A tyrosine on a helix of the target, mini-ribonuclease 3 from Bacillota, lay at the centre of this binding site, where three helices of a 78-residue minibinder converged. All structures and effects described here were computed, and none was measured by experiment.

Target sequence: MDKKAVKQLSGLTLAYLGDAAWEIQVRTHLVASGLTRPHDLHERATHFVSAKAQAKLVKHLLDSQLLTEAEVGIFKRGRNSQSHSSAKNADIHSYRLATGLEALMGYLYLVDSDRFQTLTQASFAYLEEDKDES

Starting binder: SEEEEAEDKEMLKSFSPKQKRMFAAAKEYSDALGKSRKEFLELLEKLLSLQAEGDSVGMLQLAEQMIKEIIADDKDAQ

That tyrosine was target Y16. Binder helix 2 supplied most of the polar contacts: K18 paired with target D19, R21 with T99 and E102, and E28 with S10 and T13. Binder helix 4 laid L60, A63 and I67 along a largely hydrophobic strip around target L17. Each step made one or more replacements in the running best, initially the starting binder, and was judged against it.

## Step 1: M59→Y

Once M59→Y was introduced, the predicted interaction with the target weakened sharply. On helix 4, M59 had rested against target Y16 and hydrogen-bonded to it through its backbone. The variant could not be placed reliably, so crowding by the rigid ring was only a possible explanation.

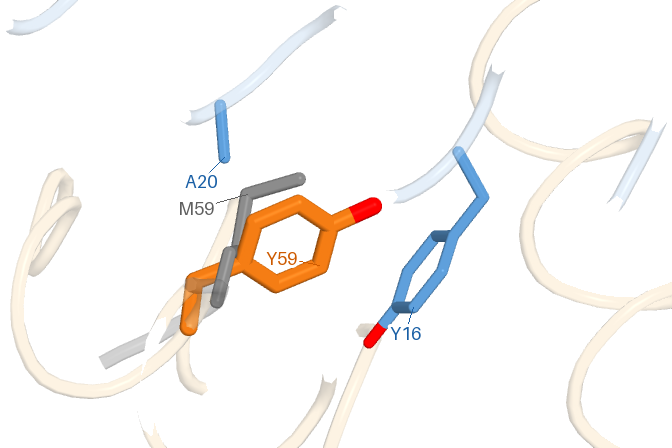
M59→Y beside target Y16 and A20, with the old side chain gray, the new one orange and target residues blue. Dashes in these pictures mark polar contacts in a single prediction; the text follows the consensus of the predictions, so the two can differ.

## Step 2: E28→Y

When introduced into helix 2, E28→Y impaired predicted binding. The glutamate had hydrogen-bonded to target S10, including its backbone, and to T13. Tyrosine touched L9, S10 and T13 without those bonds, and binder A25 and I70 lost contacts too. Bulk seemed a poor substitute for a carboxylate facing hydroxyl groups.

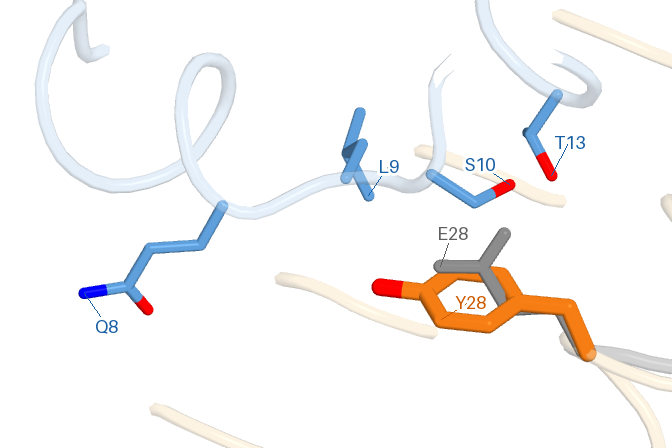
E28→Y with target Q8, L9, S10 and T13.

## Step 3: D74→R

On a quick pass, D74→R seemed to help predicted binding. Near the end of helix 4, the aspartate had made no lasting target contact. Arginine, longer and able to donate hydrogen bonds, reached the backbone of target Q8, while binder I71 gained contact with target V6. This variant became the running best.

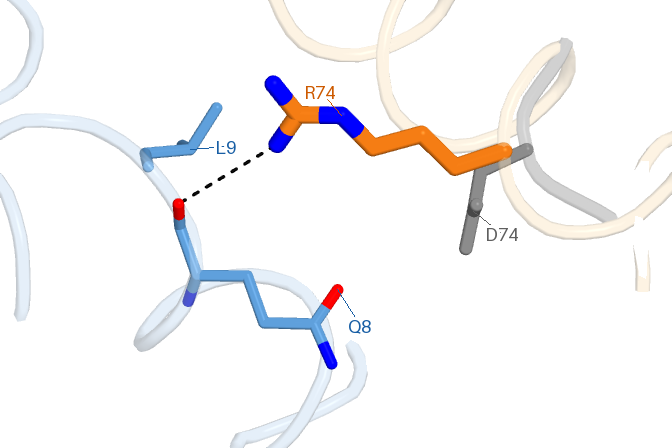
D74→R near target Q8 and L9.

## Step 4: L60→Y

With L60→Y in place, the modelled interaction became much weaker. The helix 4 leucine had nestled among target L17, A20, A21, I24 and Y109. Tyrosine added a hydrogen bond to Y109 but lost both alanines, suggesting that a close hydrophobic fit mattered more than the new bond.

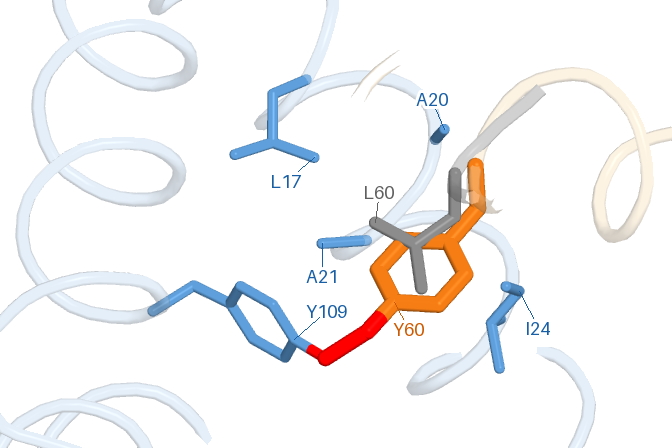
L60→Y among target L17, A20, A21, I24 and Y109.

## Step 5: P17→Y/M59→Y

Introduced together, P17→Y/M59→Y impaired computed binding. On helix 2, Y17 kept the proline's contact with target Y95 and added Q82. Binder Y59 met target Y16 and A20 without the former backbone hydrogen bond, and binder L60 lost target L17. The penalty was milder than in step 1, but the running best had also changed, so P17→Y could not be credited.

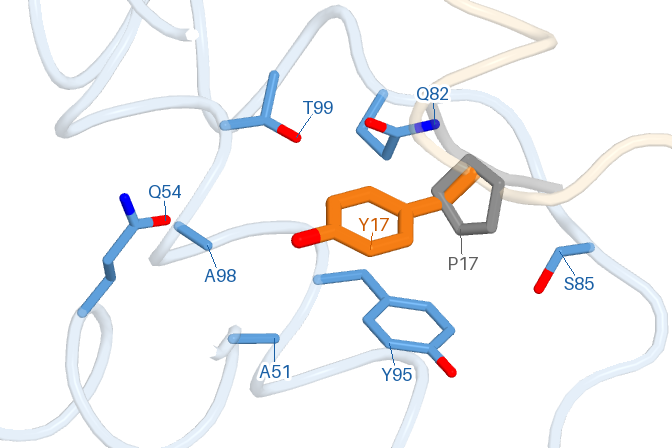
P17→Y with target residues including Q82, S85 and Y95.

## Step 6: I70→L

At first look, I70→L seemed to hurt predicted binding badly. Either side chain touched target L9 from helix 4, although binder E28 lost its own contact with L9. Moving the branch point may have disturbed local packing, but the contacts hardly explained so large a loss.

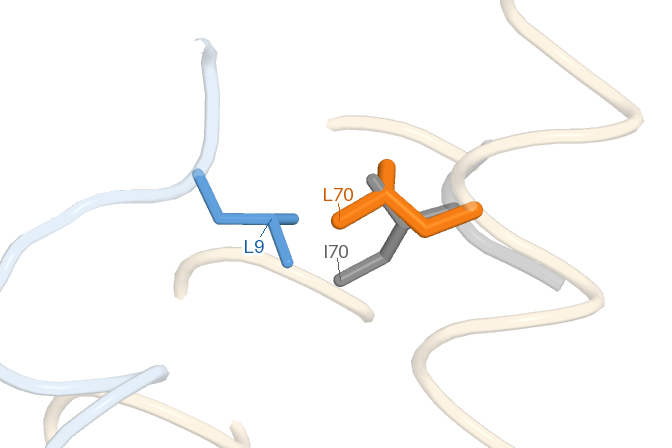
I70→L beside target L9.

## Step 7: E28→H/L62→F

Once E28→H/L62→F was introduced, the computed interaction weakened greatly. Binder E28 had hydrogen-bonded to target S10 and T13, whereas L62 on helix 4 had only grazed target Y16. No dependable bound arrangement emerged. Losing the carboxylate was a plausible cause given step 2, though neither replacement was tested alone.

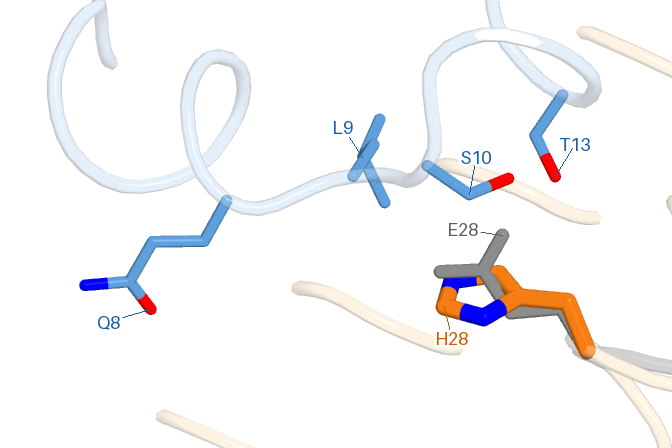
E28→H with target Q8, L9, S10 and T13.

## Step 8: I70→F

Placed in helix 4, I70→F severely impaired predicted binding. Phenylalanine still met target L9, but binder E28, M59 and I71 lost their packing against target L9, Y16 and V6, respectively. Such scattered losses suggested that the larger ring changed how the binder sat.

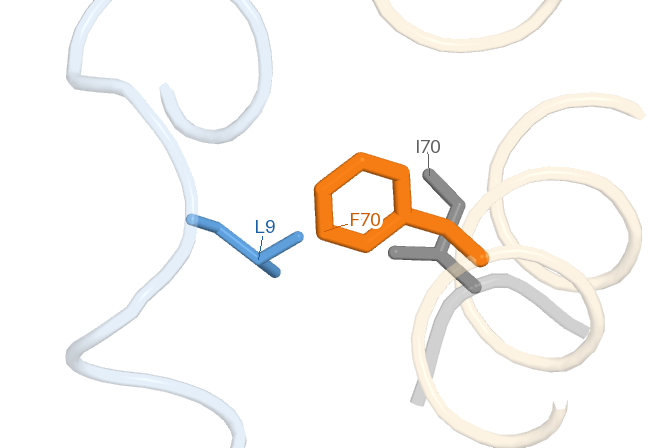
I70→F beside target L9.

## Step 9: S56→A

On a quick reading, S56→A seemed neutral for predicted binding. At the start of helix 4, serine had hydrogen-bonded to target E23 and touched I24. Alanine lay against both without the bond, which therefore appeared dispensable. The running best kept serine.

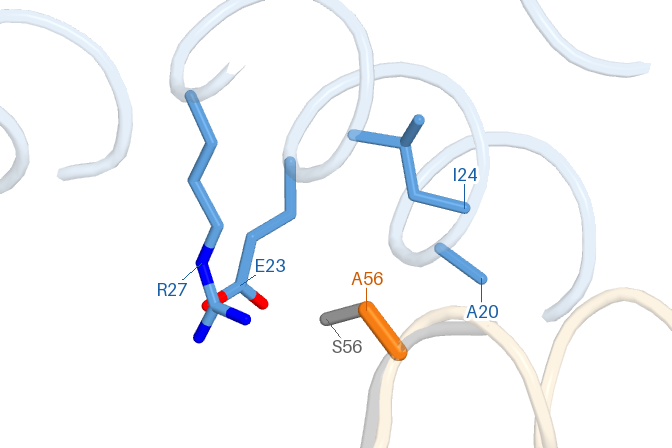
S56→A with target A20, E23, I24 and R27.

## Step 10: K18→G/A25→K

With K18→G/A25→K in helix 2, the modelled interaction weakened drastically, and the variant had no trustworthy placement. Binder K18 had formed a salt bridge with target D19, and A25 had sat against target T13 and Y16. Glycine removed a charge and may have loosened the helix, while lysine may have overfilled a tight space; their effects could not be separated.

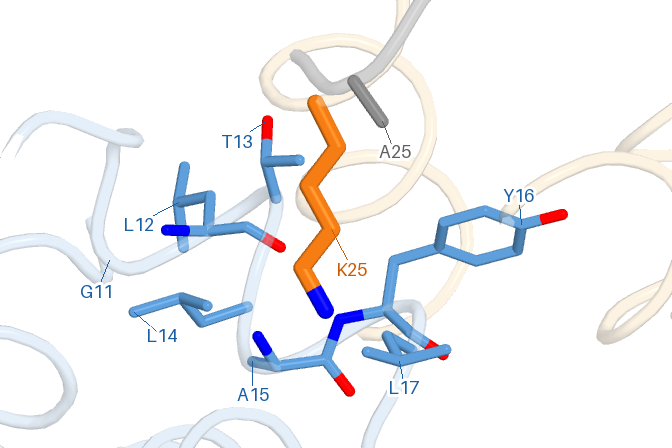
A25→K laid onto the earlier design's pose, with target residues including L12, T13 and Y16.

## Step 11: K18→R/D76→A

When introduced into the binder, K18→R/D76→A improved predicted binding. Lysine had paired with target D19 alone; arginine bridged D19 and E23, and binder R21 also gained a salt bridge to D19. Position 76 on helix 4 made no persistent contact either way. The broader guanidinium group plausibly suited this acidic patch, though removing the aspartate may also have helped. Both replacements were carried forward.

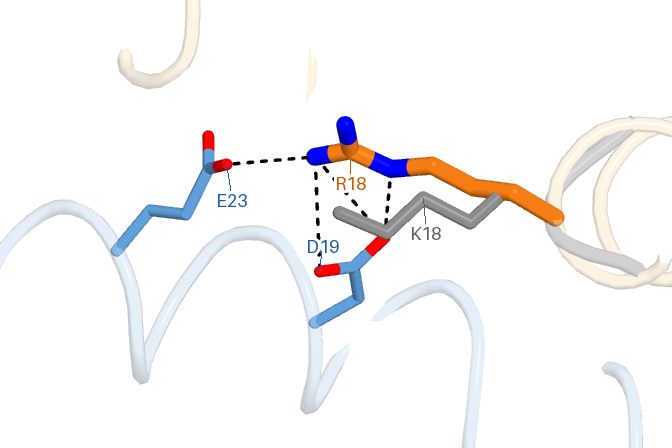
K18→R with target D19 and E23.

## Step 12: A24→Q

At a glance, A24→Q seemed to hurt computed binding heavily. Both residues touched target L12 from helix 2, but with glutamine, binder R21 lost target L12 and A15, and binder E28 lost target L9. The longer side chain probably held its neighbours away from the surface.

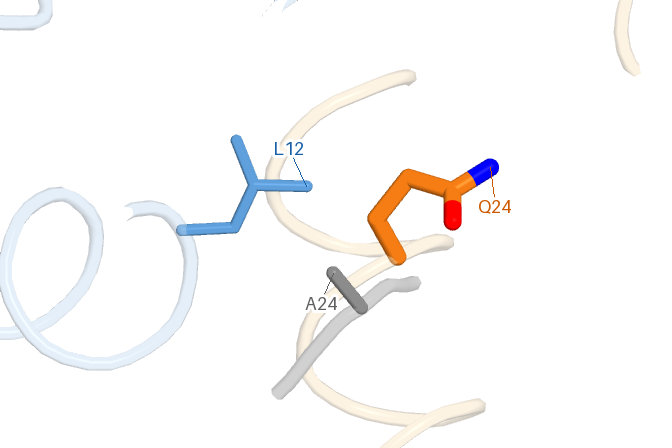
A24→Q beside target L12.

## Step 13: I70→V

Once I70→V was made, the predicted interaction weakened. Valine kept isoleucine's branching but, being a carbon shorter, only brushed target L9. Together with leucine and phenylalanine, it suggested that this position was sensitive to both size and shape.

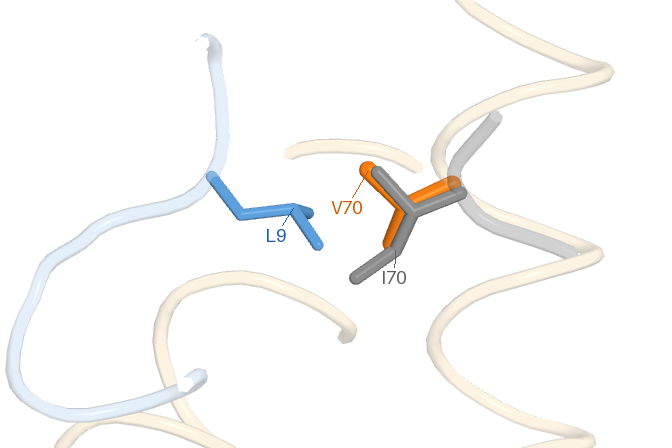
I70→V beside target L9.

## Step 14: A25→V

Introduced into helix 2, A25→V impaired modelled binding. Alanine had touched target T13 and Y16, whereas valine kept only Y16. Binder P17 gained a backbone hydrogen bond to target Y95, but binder E28 lost its bond to the target S10 backbone, and other packing loosened. There appeared to be little room for branching.

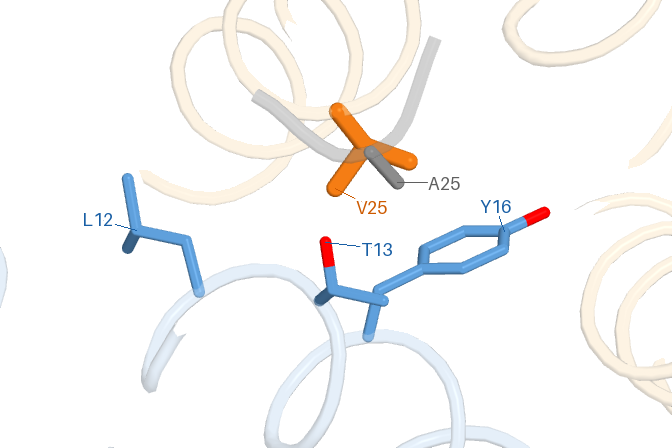
A25→V with target L12, T13 and Y16.

## Step 15: R74→D

On a quick pass, R74→D seemed to hurt predicted binding greatly. By now the arginine only skimmed target Q8 and L9, and aspartate held no stable contact. The direction agreed with step 3, but such faint contacts did not explain the size; longer-range charge effects may have contributed.

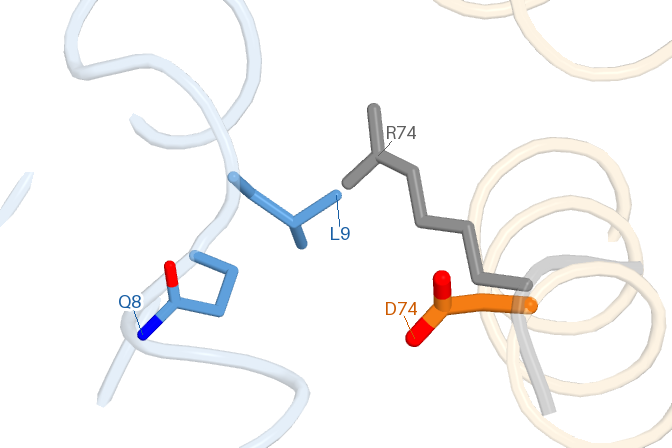
R74→D near target Q8 and L9.

## Step 16: S56→A/R74→D

With S56→A/R74→D introduced, the computed interaction was far weaker. Alanine again traded the hydrogen bond to target E23 for simple contact, position 74 lost its light touch on target Q8 and L9, and binder I71 left target V6. Steps 9 and 15 pointed to R74→D as the likely cause.

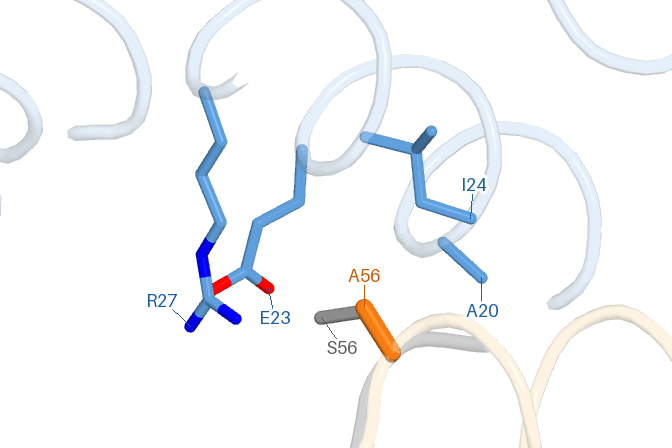
S56→A with target A20, E23, I24 and R27.

## Step 17: R18→K/E64→L

Introduced together, R18→K/E64→L had essentially no effect on predicted binding. Lysine kept target D19 but lost E23, and binder R21 lost its bridge to D19. On helix 4, L64 gave up a hydrogen bond to target Y109 while lying against it and L17. A hydrophobic gain may have offset an ionic loss, or both may have mattered little. Neither replacement was kept.

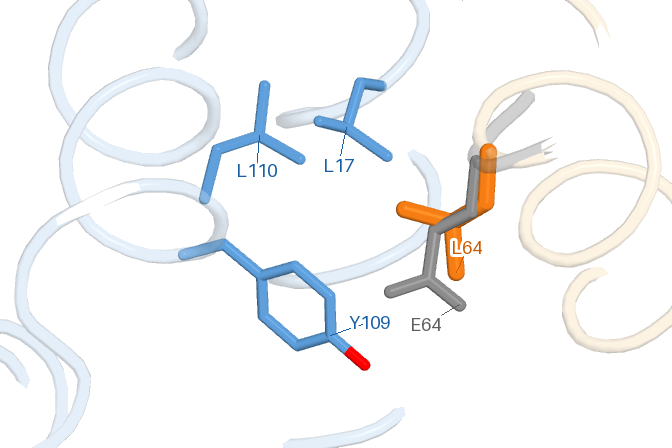
E64→L with target L17, Y109 and L110.

## Step 18: D73→A

At first look, D73→A seemed to help predicted binding. Neither residue engaged the target steadily, and binder M59 lost its backbone hydrogen bond to target Y16, so the contacts offered no explanation. Alanine may have stabilised helix 4 or removed an unfavorable charge. The replacement joined the running best.

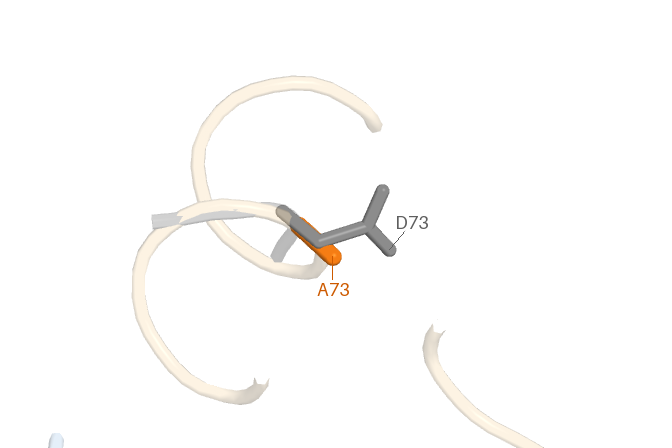
D73→A, with no target residue close enough to be drawn.

## Step 19: M22→A

Once M22→A was introduced, the modelled interaction strengthened. Alanine on helix 2 still touched target Y16, and helix 3 gained a backbone hydrogen bond from L47 and a contact from Q51 to that tyrosine. The smaller side chain perhaps let Y16 settle further between the helices, outweighing lost contacts at binder R21, A25 and S56. The replacement was kept.

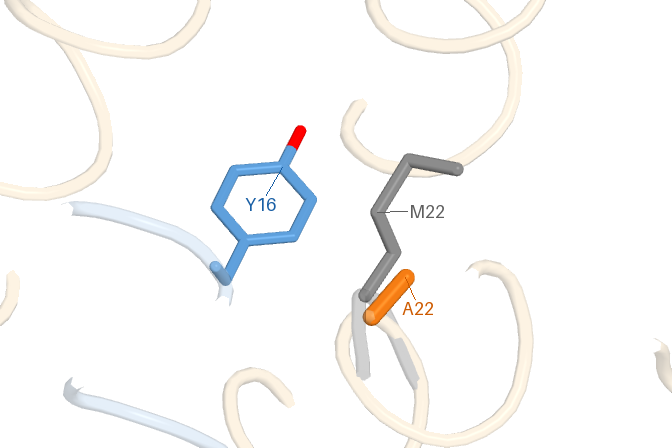
M22→A beside target Y16.

## The resulting binder and the target's preferences

The best design overall came from step 19 and carried K18→R/M22→A/D73→A/D74→R/D76→A. It was predicted to bind far better than the start, with a confidently modelled interface.

Final binder: SEEEEAEDKEMLKSFSPRQKRAFAAAKEYSDALGKSRKEFLELLEKLLSLQAEGDSVGMLQLAEQMIKEIIAARKAAQ

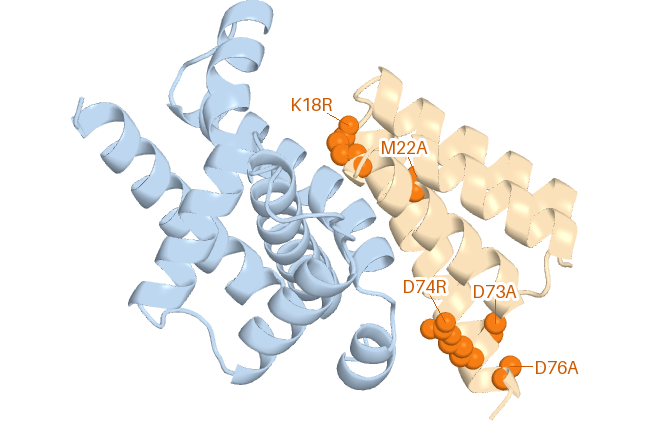
The whole final complex, with the target pale blue, the binder pale orange and side chains that differ from the start as orange spheres.

On binder helix 2, the predictions favored charged anchors separated by small residues. Arginines at 18 and 21 faced target D19, with R21 also reaching T99 and E102, although R21 was never varied and R18 was never tested alone. Glutamate at 28 suited target S10 and T13. Alanine was preferred at binder positions 22, 24 and 25, close against target L12, T13 and Y16.

On binder helix 4, they favored nonaromatic hydrophobic side chains: methionine at 59 beside target Y16, leucine at 60 in the patch around target A20, and specifically isoleucine at 70 against target L9. Near the helix end, arginine at 74 and alanine at 73 each outperformed aspartate. Position 56 tolerated alanine, while the preferences at 64 and 76 remained unresolved. The predictions argued against aromatic rings at 28, 59, 60 and 70, added bulk at 24 and 25, and aspartate at 73 and 74.